The target is the anti-sigma factor antagonist from Spirochaetia.

Target sequence: MQIEVRNLERASILNLKGRLDLEHVARLSESVMEALNRSQKYIVLNMIDVTDISSTGIGRILQLSRECESRGAALALSDPSAVVEYVLDLARLKDIFQIYASDQEALEKLQR

Starting minibinder sequence: GKFSPEEIEELREEFSEFIRENVPPDQQPEFQEFAEGYLEALADSDAFEDLEEFIEAFKETLLAFLQ

All structures and binding effects here are computed rather than measured, with each design judged by the score a model gives its interface.

## Mutant 1: G37N

G37N, in binder helix 2, is superior to the starting design by the score. Gly37 only grazes target Leu62, whereas Asn37 rests on target Gly59, probably using room left by that residue's lack of a side chain. Nearby, binder Glu33 gains a salt bridge to target Arg60, and binder Ala41 settles against target Leu62. This mutant becomes the reference, the design on which further changes are made.

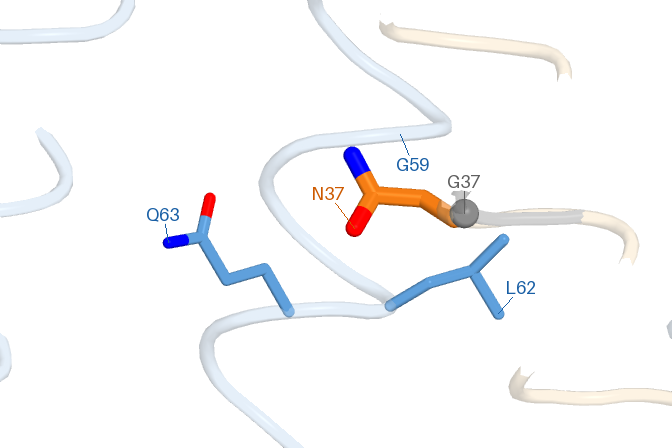
G37N beside target Gly59, Leu62 and Gln63, with the old side chain gray, the new one orange and the target's residues blue. Here and below, any dashes link polar atoms that lie close in one sampled model; the discussion ignores those that don't recur across predictions.

## Mutant 2: L42I and A57L

Together, L42I in helix 2 and A57L in helix 3 are expected to hurt. In the reference, binder Leu42 lies against target Leu93 and Ile96, and binder Ala57 against target Arg92. The mutant cannot be placed on the target with confidence, so contacts cannot say which change is responsible. Neither is kept.

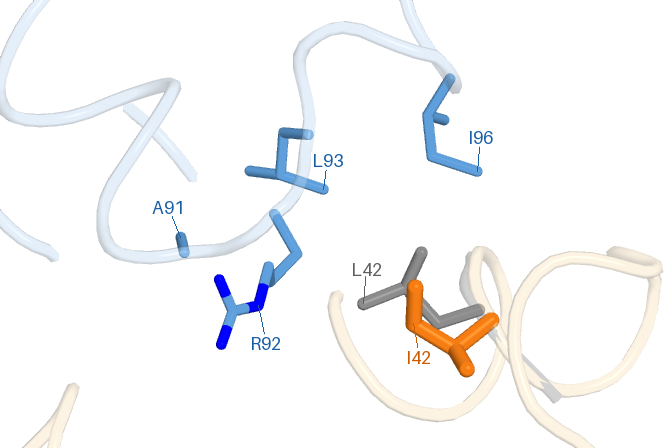
L42I with target Ala91, Arg92, Leu93 and Ile96.

## Mutant 3: N37Y and A64F

With N37Y and A64F, the design is far superior by the score. Binder Tyr37 keeps the contact with target Gly59, extends to Leu62 and Gln63, and hydrogen-bonds to Gln63. In helix 3, where Ala64 hardly reaches target Leu90, Phe64 covers target Tyr86, Val87 and Leu90, although binder Phe65 loses target Ile58. Both new rings plausibly bury nonpolar surface, and their shares cannot be separated here. This mutant becomes the reference.

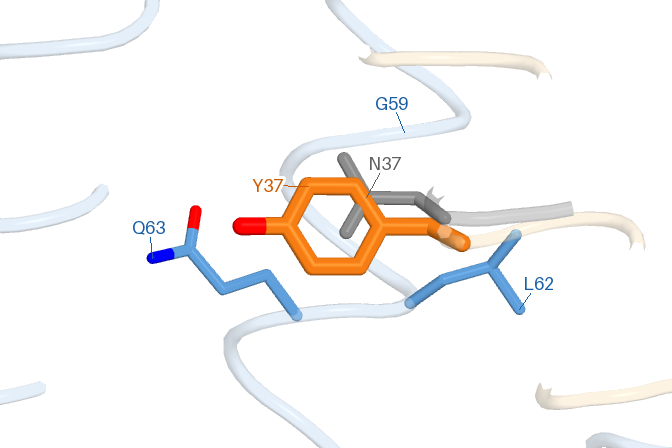
N37Y with target Gly59, Leu62 and Gln63.

## Mutant 4: E33D

E33D is expected to make little difference. In the current reference, Glu33 of binder helix 2 only brushes target Arg60, and the shorter Asp33 has no consistent partner. There seems to be little to lose at this position, and Glu33 stays.

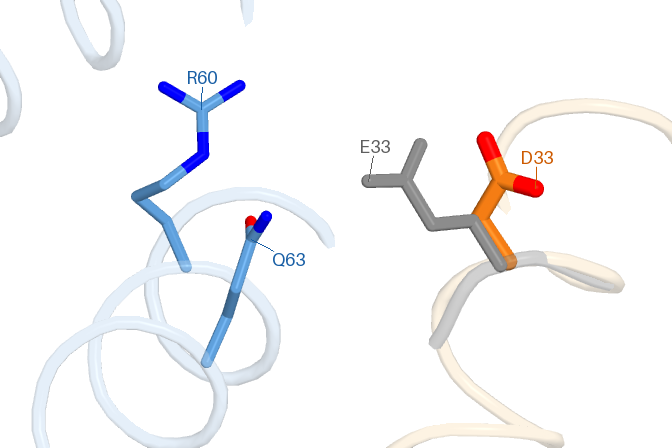
E33D near target Arg60 and Gln63.

## Mutant 5: F64W and F65Y

The helix 3 pair F64W and F65Y scores about level with the reference. Binder Trp64 covers target Tyr86, Val87 and Leu90, just as Phe64 does. Binder Tyr65 retains target Ser54, Ser55 and Val87, adds Ile53 and Ile58, and hydrogen-bonds to the Ile53 backbone. The larger rings appear to fit, but the added contacts bring no net predicted gain, and the phenylalanines stay.

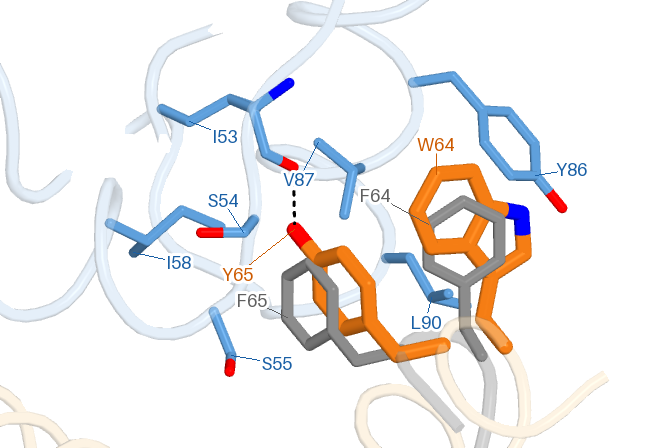
F65Y and F64W with target Ile53, Ser54, Ser55, Ile58, Tyr86, Val87 and Leu90.

## Mutant 6: F34A and Y37L

Combining F34A and Y37L in helix 2 is expected to hurt greatly. Binder Phe34 sits against target Ser55 and Ile58, while Ala34 reaches only Ser55. Binder Leu37 still meets target Gly59 and Gln63 but gives up Leu62 and the hydrogen bond, and binder Glu40 no longer leans on target Arg66. Binder Phe65 picks up target Ile58, apparently too little to replace the missing rings. The reference stands.

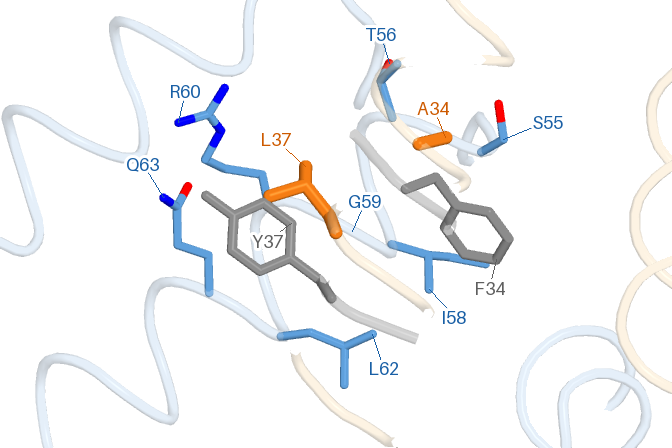
Y37L and F34A with target Ser55, Thr56, Ile58, Gly59, Arg60, Leu62 and Gln63.

## Mutant 7: A41I and F65Y

A41I with F65Y is inferior by the score. In binder helix 2, Ala41 lightly touches target Leu62 and Ile96, whereas Ile41 presses on Leu62 and Arg66. Binder Tyr65 repeats its contacts from mutant 5. Since it is tolerated there, Ile41 is the likelier cause, perhaps because a branched side chain crowds a spot where the helix runs close to the target. Both changes are dropped.

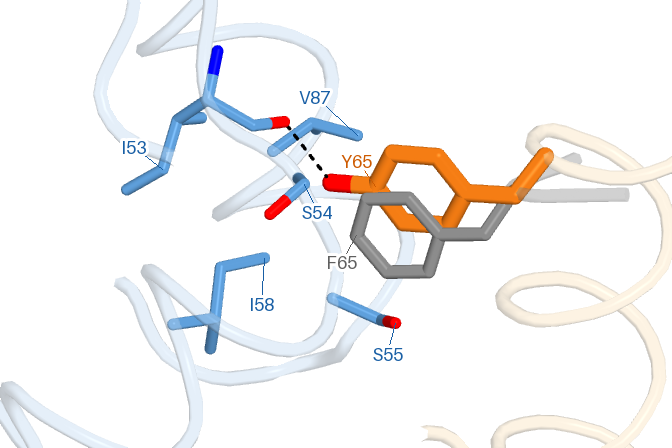
F65Y with target Ile53, Ser54, Ser55, Ile58 and Val87.

## Mutant 8: T61L and F65N

By the score, the helix 3 combination of T61L and F65N is far inferior. Binder Leu61 keeps the threonine's contact with target Ala91 and adds Ile58. Binder Asn65 hydrogen-bonds to the backbone of target Ser55 but loses Val87. Contacts also move elsewhere: binder Phe31 trades target Ser55 for Thr56, and binder Tyr37 and Ala57 leave target Gly59 and Arg92, respectively. Lost nonpolar cover, a shifted fit or both may explain the result, and the reference is retained.

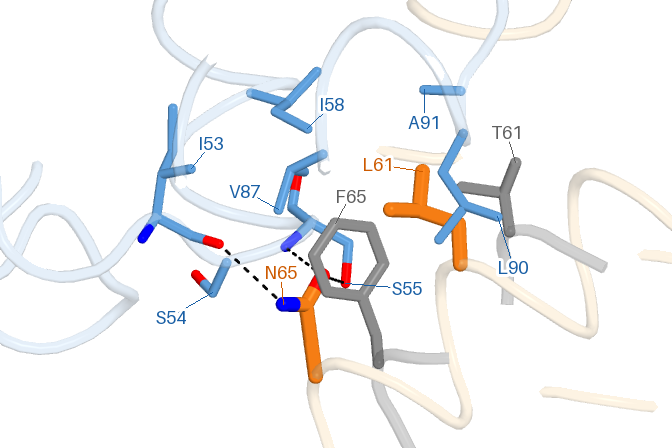
F65N and T61L with target Ile53, Ser54, Ser55, Ile58, Val87, Leu90 and Ala91.

## Mutant 9: Y38D

Y38D, in helix 2, is expected to hurt severely. Binder Tyr38 lies against target Ala91 and Leu93 and hydrogen-bonds to the Ala91 backbone. No reliable arrangement of the complex emerges with Asp38. Aspartate is probably too short to make that bond, and it would put a charge against nonpolar side chains. Tyr38 stays.

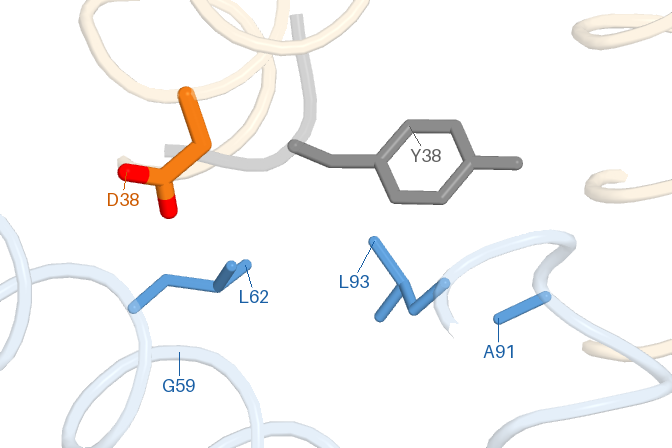
Y38D, overlaid on the reference's pose, with target Gly59, Leu62, Ala91 and Leu93.

## Mutant 10: Y37N and E60A

Y37N and E60A leave the score about where it is. Binder Asn37 meets target Gly59 and Gln63 without the tyrosine's Leu62 contact or hydrogen bond, and binder position 60, in helix 3, only skims the target either way. Target Arg92 gains bonds to binder Ala47 and Glu53 while losing binder Ala57. Unless these shifts compensate, the tolerance of asparagine suggests that binder Phe64 supplies much of the gain in mutant 3. The reference is unchanged.

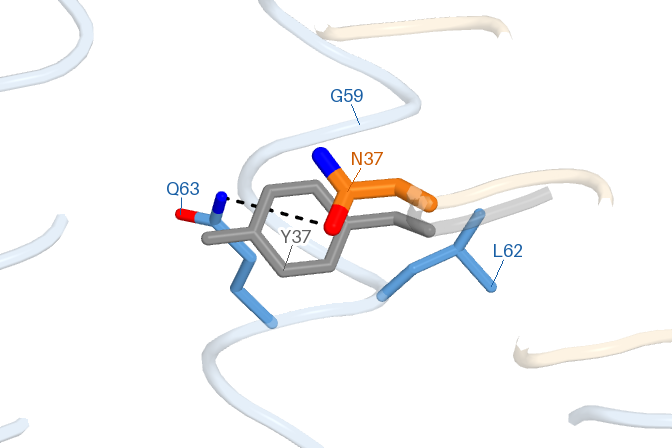
Y37N with target Gly59, Leu62 and Gln63.

## Mutant 11: Y37L and F48W

Little net effect is expected from Y37L with the loop change F48W. Binder Leu37 reaches target Gly59, Leu62 and Gln63 without a hydrogen bond, and binder Trp48 rests on target Arg92 as Phe48 does. Binder Leu42 loses target Leu93 and Ile96, which may be offset by new bonds from binder Glu53 to target Arg92 and binder Thr61 to the target Ala91 backbone. Neither change is kept, but the tolerance of Leu37 points to F34A as the main cost in mutant 6.

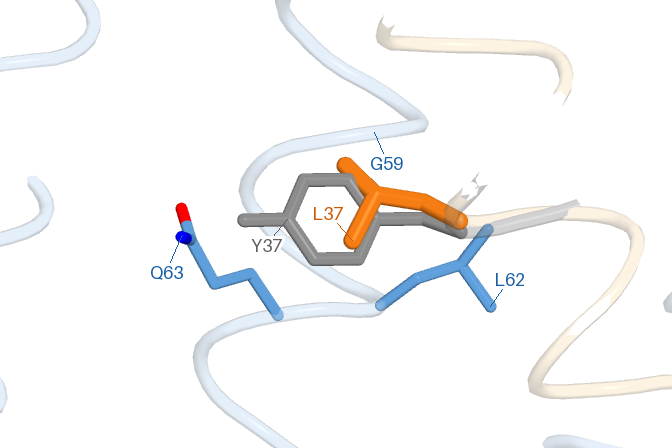
Y37L with target Gly59, Leu62 and Gln63.

## Mutant 12: L42D and E60P

The mutant carrying L42D and E60P is far inferior by the score. Binder Asp42 has only glancing contact with target Leu93 and Ile96, a nonpolar patch better matched by leucine. Binder Pro60 is as peripheral as Glu60, but proline lacks a backbone amide hydrogen and may distort helix 3. Either change could account for the loss, and both are discarded.

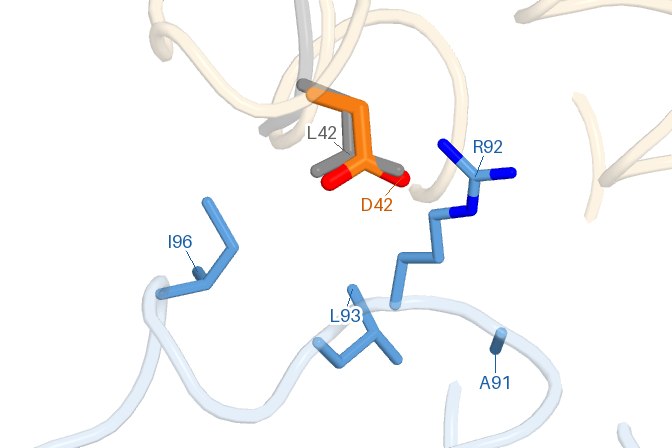
L42D with target Ala91, Arg92, Leu93 and Ile96.

## Mutant 13: F31Y

F31Y, in helix 2, is on a par with the reference by the score. Either ring sits against target Ser55, and the added hydroxyl finds no partner on the target, which probably explains the indifference. The binder keeps Phe31.

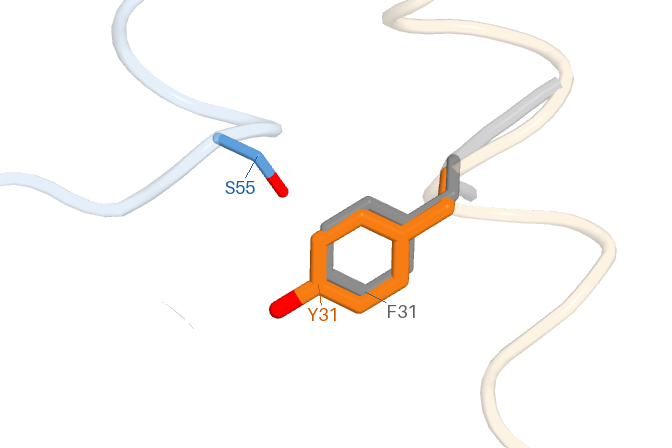
F31Y beside target Ser55.

## Mutant 14: E30Q and Y37T

E30Q and Y37T, both in helix 2, are together expected neither to help nor to hurt. Binder Gln30 touches target Leu22 as Glu30 does, so that contact seems not to need a charge. Binder Thr37 preserves the contacts with target Gly59, Leu62 and Gln63, hydrogen bond included, again suggesting that a ring is optional here. The reference carries on.

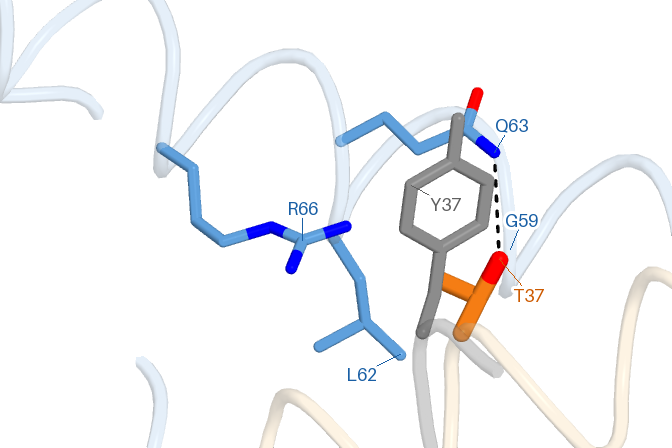
Y37T with target Gly59, Leu62, Gln63 and Arg66.

## Mutant 15: F34Q and Y37L

Pairing F34Q with Y37L gives a design inferior by the score. Binder Gln34 loses target Ile58 and merely grazes Ser55 and Thr56, while neighbouring binder Phe31 also comes off target Ser55. Binder Leu37 keeps only target Gly59 and Gln63. Read with mutants 6 and 11, this suggests that position 34 needs nonpolar bulk, which neither alanine nor glutamine supplies. The pair is set aside.

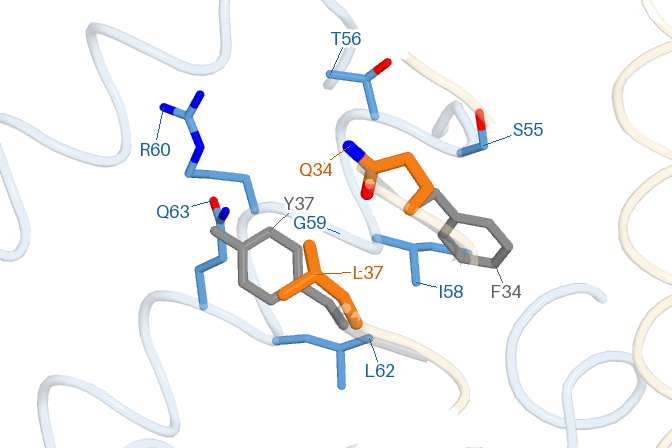
Y37L and F34Q with target Ser55, Thr56, Ile58, Gly59, Arg60, Leu62 and Gln63.

## Mutant 16: F31Y and Y37H

With F31Y and Y37H, the score is essentially unchanged. Binder Tyr31 stays on target Ser55. Binder His37 covers target Gly59, Leu62 and Gln63 like the tyrosine, but hydrogen-bonds to Arg66 in place of Gln63. This partly polar surface appears to accept several side chains about equally, and the reference remains.

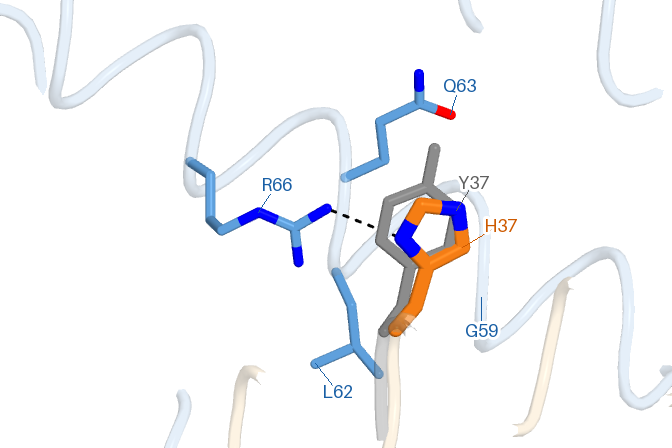
Y37H with target Gly59, Leu62, Gln63 and Arg66.

## Mutant 17: A41H and A57E

A41H plus A57E is expected to hurt a great deal. In the reference, binder Ala41 sits just within reach of target Leu62 and Ile96, and binder Ala57 lies on target Arg92. The mutant's placement is too uncertain to read contacts from. Glutamate might in principle pair with the arginine, but no net benefit shows. Crowding at position 41 would agree with mutant 7, though neither change is isolated. Both alanines stay.

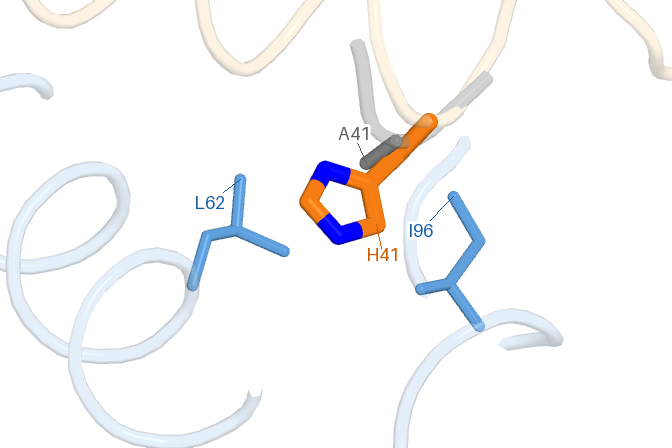
A41H with target Leu62 and Ile96.

## Mutant 18: E40R and L42S

The helix 2 changes E40R and L42S make the design inferior by the score. Binder Glu40 forms a salt bridge with target Arg66, whereas Arg40 brings a like charge close to it. Binder Ser42 scarcely reaches target Leu93 and Ile96, although binder Ser45 now meets Ile96. Repulsion and lost nonpolar contact are both plausible costs, and neither change goes forward.

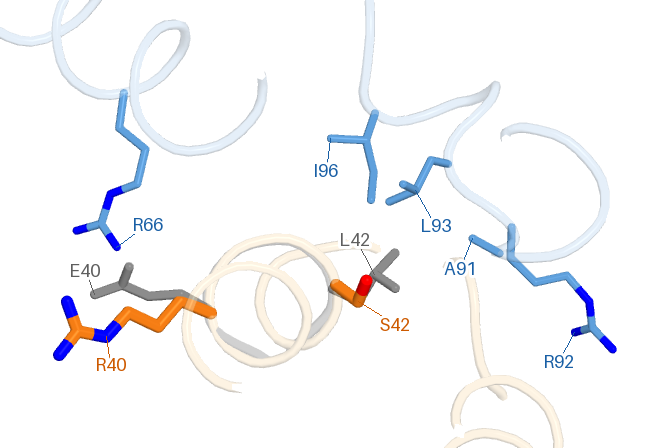
L42S and E40R with target Arg66, Ala91, Arg92, Leu93 and Ile96.

## Mutant 19: A57V and F65L

In helix 3, A57V and F65L together are expected to help. Binder Val57 keeps the alanine's contact with target Arg92 and adds Ala91. Binder Leu65 holds target Ser55 and Val87 while exchanging Ser54 for the nonpolar Ile58. Target Arg92 also gains a hydrogen bond to the backbone of binder Ala47 and a salt bridge to binder Glu53. Those bonds appear without net gain in mutant 10, so a closer nonpolar fit from one or both changes is the likelier reason. This mutant becomes the reference.

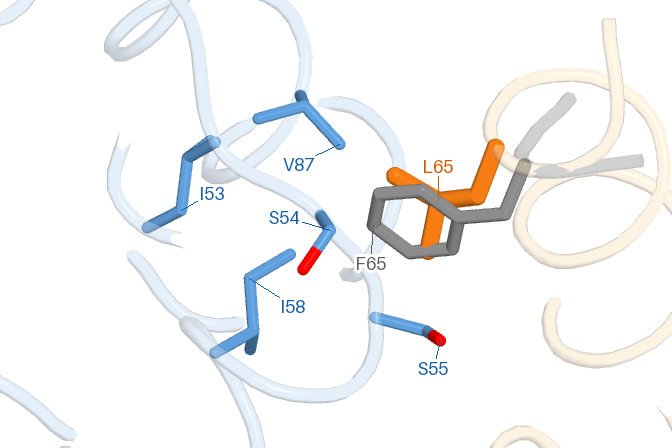
F65L with target Ile53, Ser54, Ser55, Ile58 and Val87.

## The resulting design

Mutant 19 is the best design overall, far superior to the start by the score and with a confidently predicted interface. It carries G37Y, A57V, A64F and F65L.

Final sequence: GKFSPEEIEELREEFSEFIRENVPPDQQPEFQEFAEYYLEALADSDAFEDLEEFIEVFKETLLFLLQ

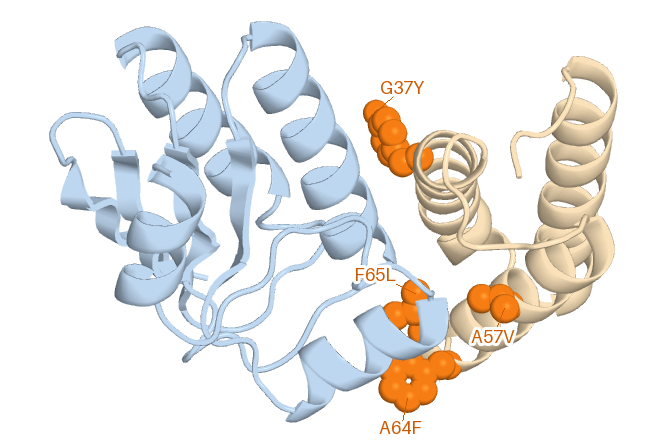
The whole final complex, with the target pale blue, the binder pale orange and the side chains that differ from the start as orange spheres.

## What the predictions favor

The predictions favor a binder whose helices 2 and 3 cover the target's nonpolar surface around Ile58, Leu62 and the stretch from Tyr86 to Ile96. Binder Tyr38 has the most direct support, with its ring on target Ala91 and Leu93 and a hydrogen bond to the backbone. Paired changes also point to a large nonpolar residue at binder position 34, facing target Ile58, and to leucine at 42, facing target Leu93 and Ile96. On helix 3 they favor an aromatic ring at 64 over target Tyr86, Val87 and Leu90, and valine at 57 together with leucine at 65.

Binder position 37 is expected to do better with a side chain than with glycine, but it tolerates varied chemistry, and the changes tried at 30, 31, 33 and 48 appear to matter little. The favored design meets target Arg66 and Arg92 with binder Glu40 and Glu53, though neither salt bridge is tested alone.

The predictions argue against aspartate at binder position 38 and, less directly, against small or polar residues at 34 and 42 and bulk at 41. Arginine at 40, proline at 60, leucine or glutamate at 57, isoleucine at 42 and the T61L and F65N pair also warrant caution, although each appears only in a double mutant. Extra contacts or hydrogen bonds alone do not reliably improve predicted binding, and the safer course is to preserve the nonpolar fit.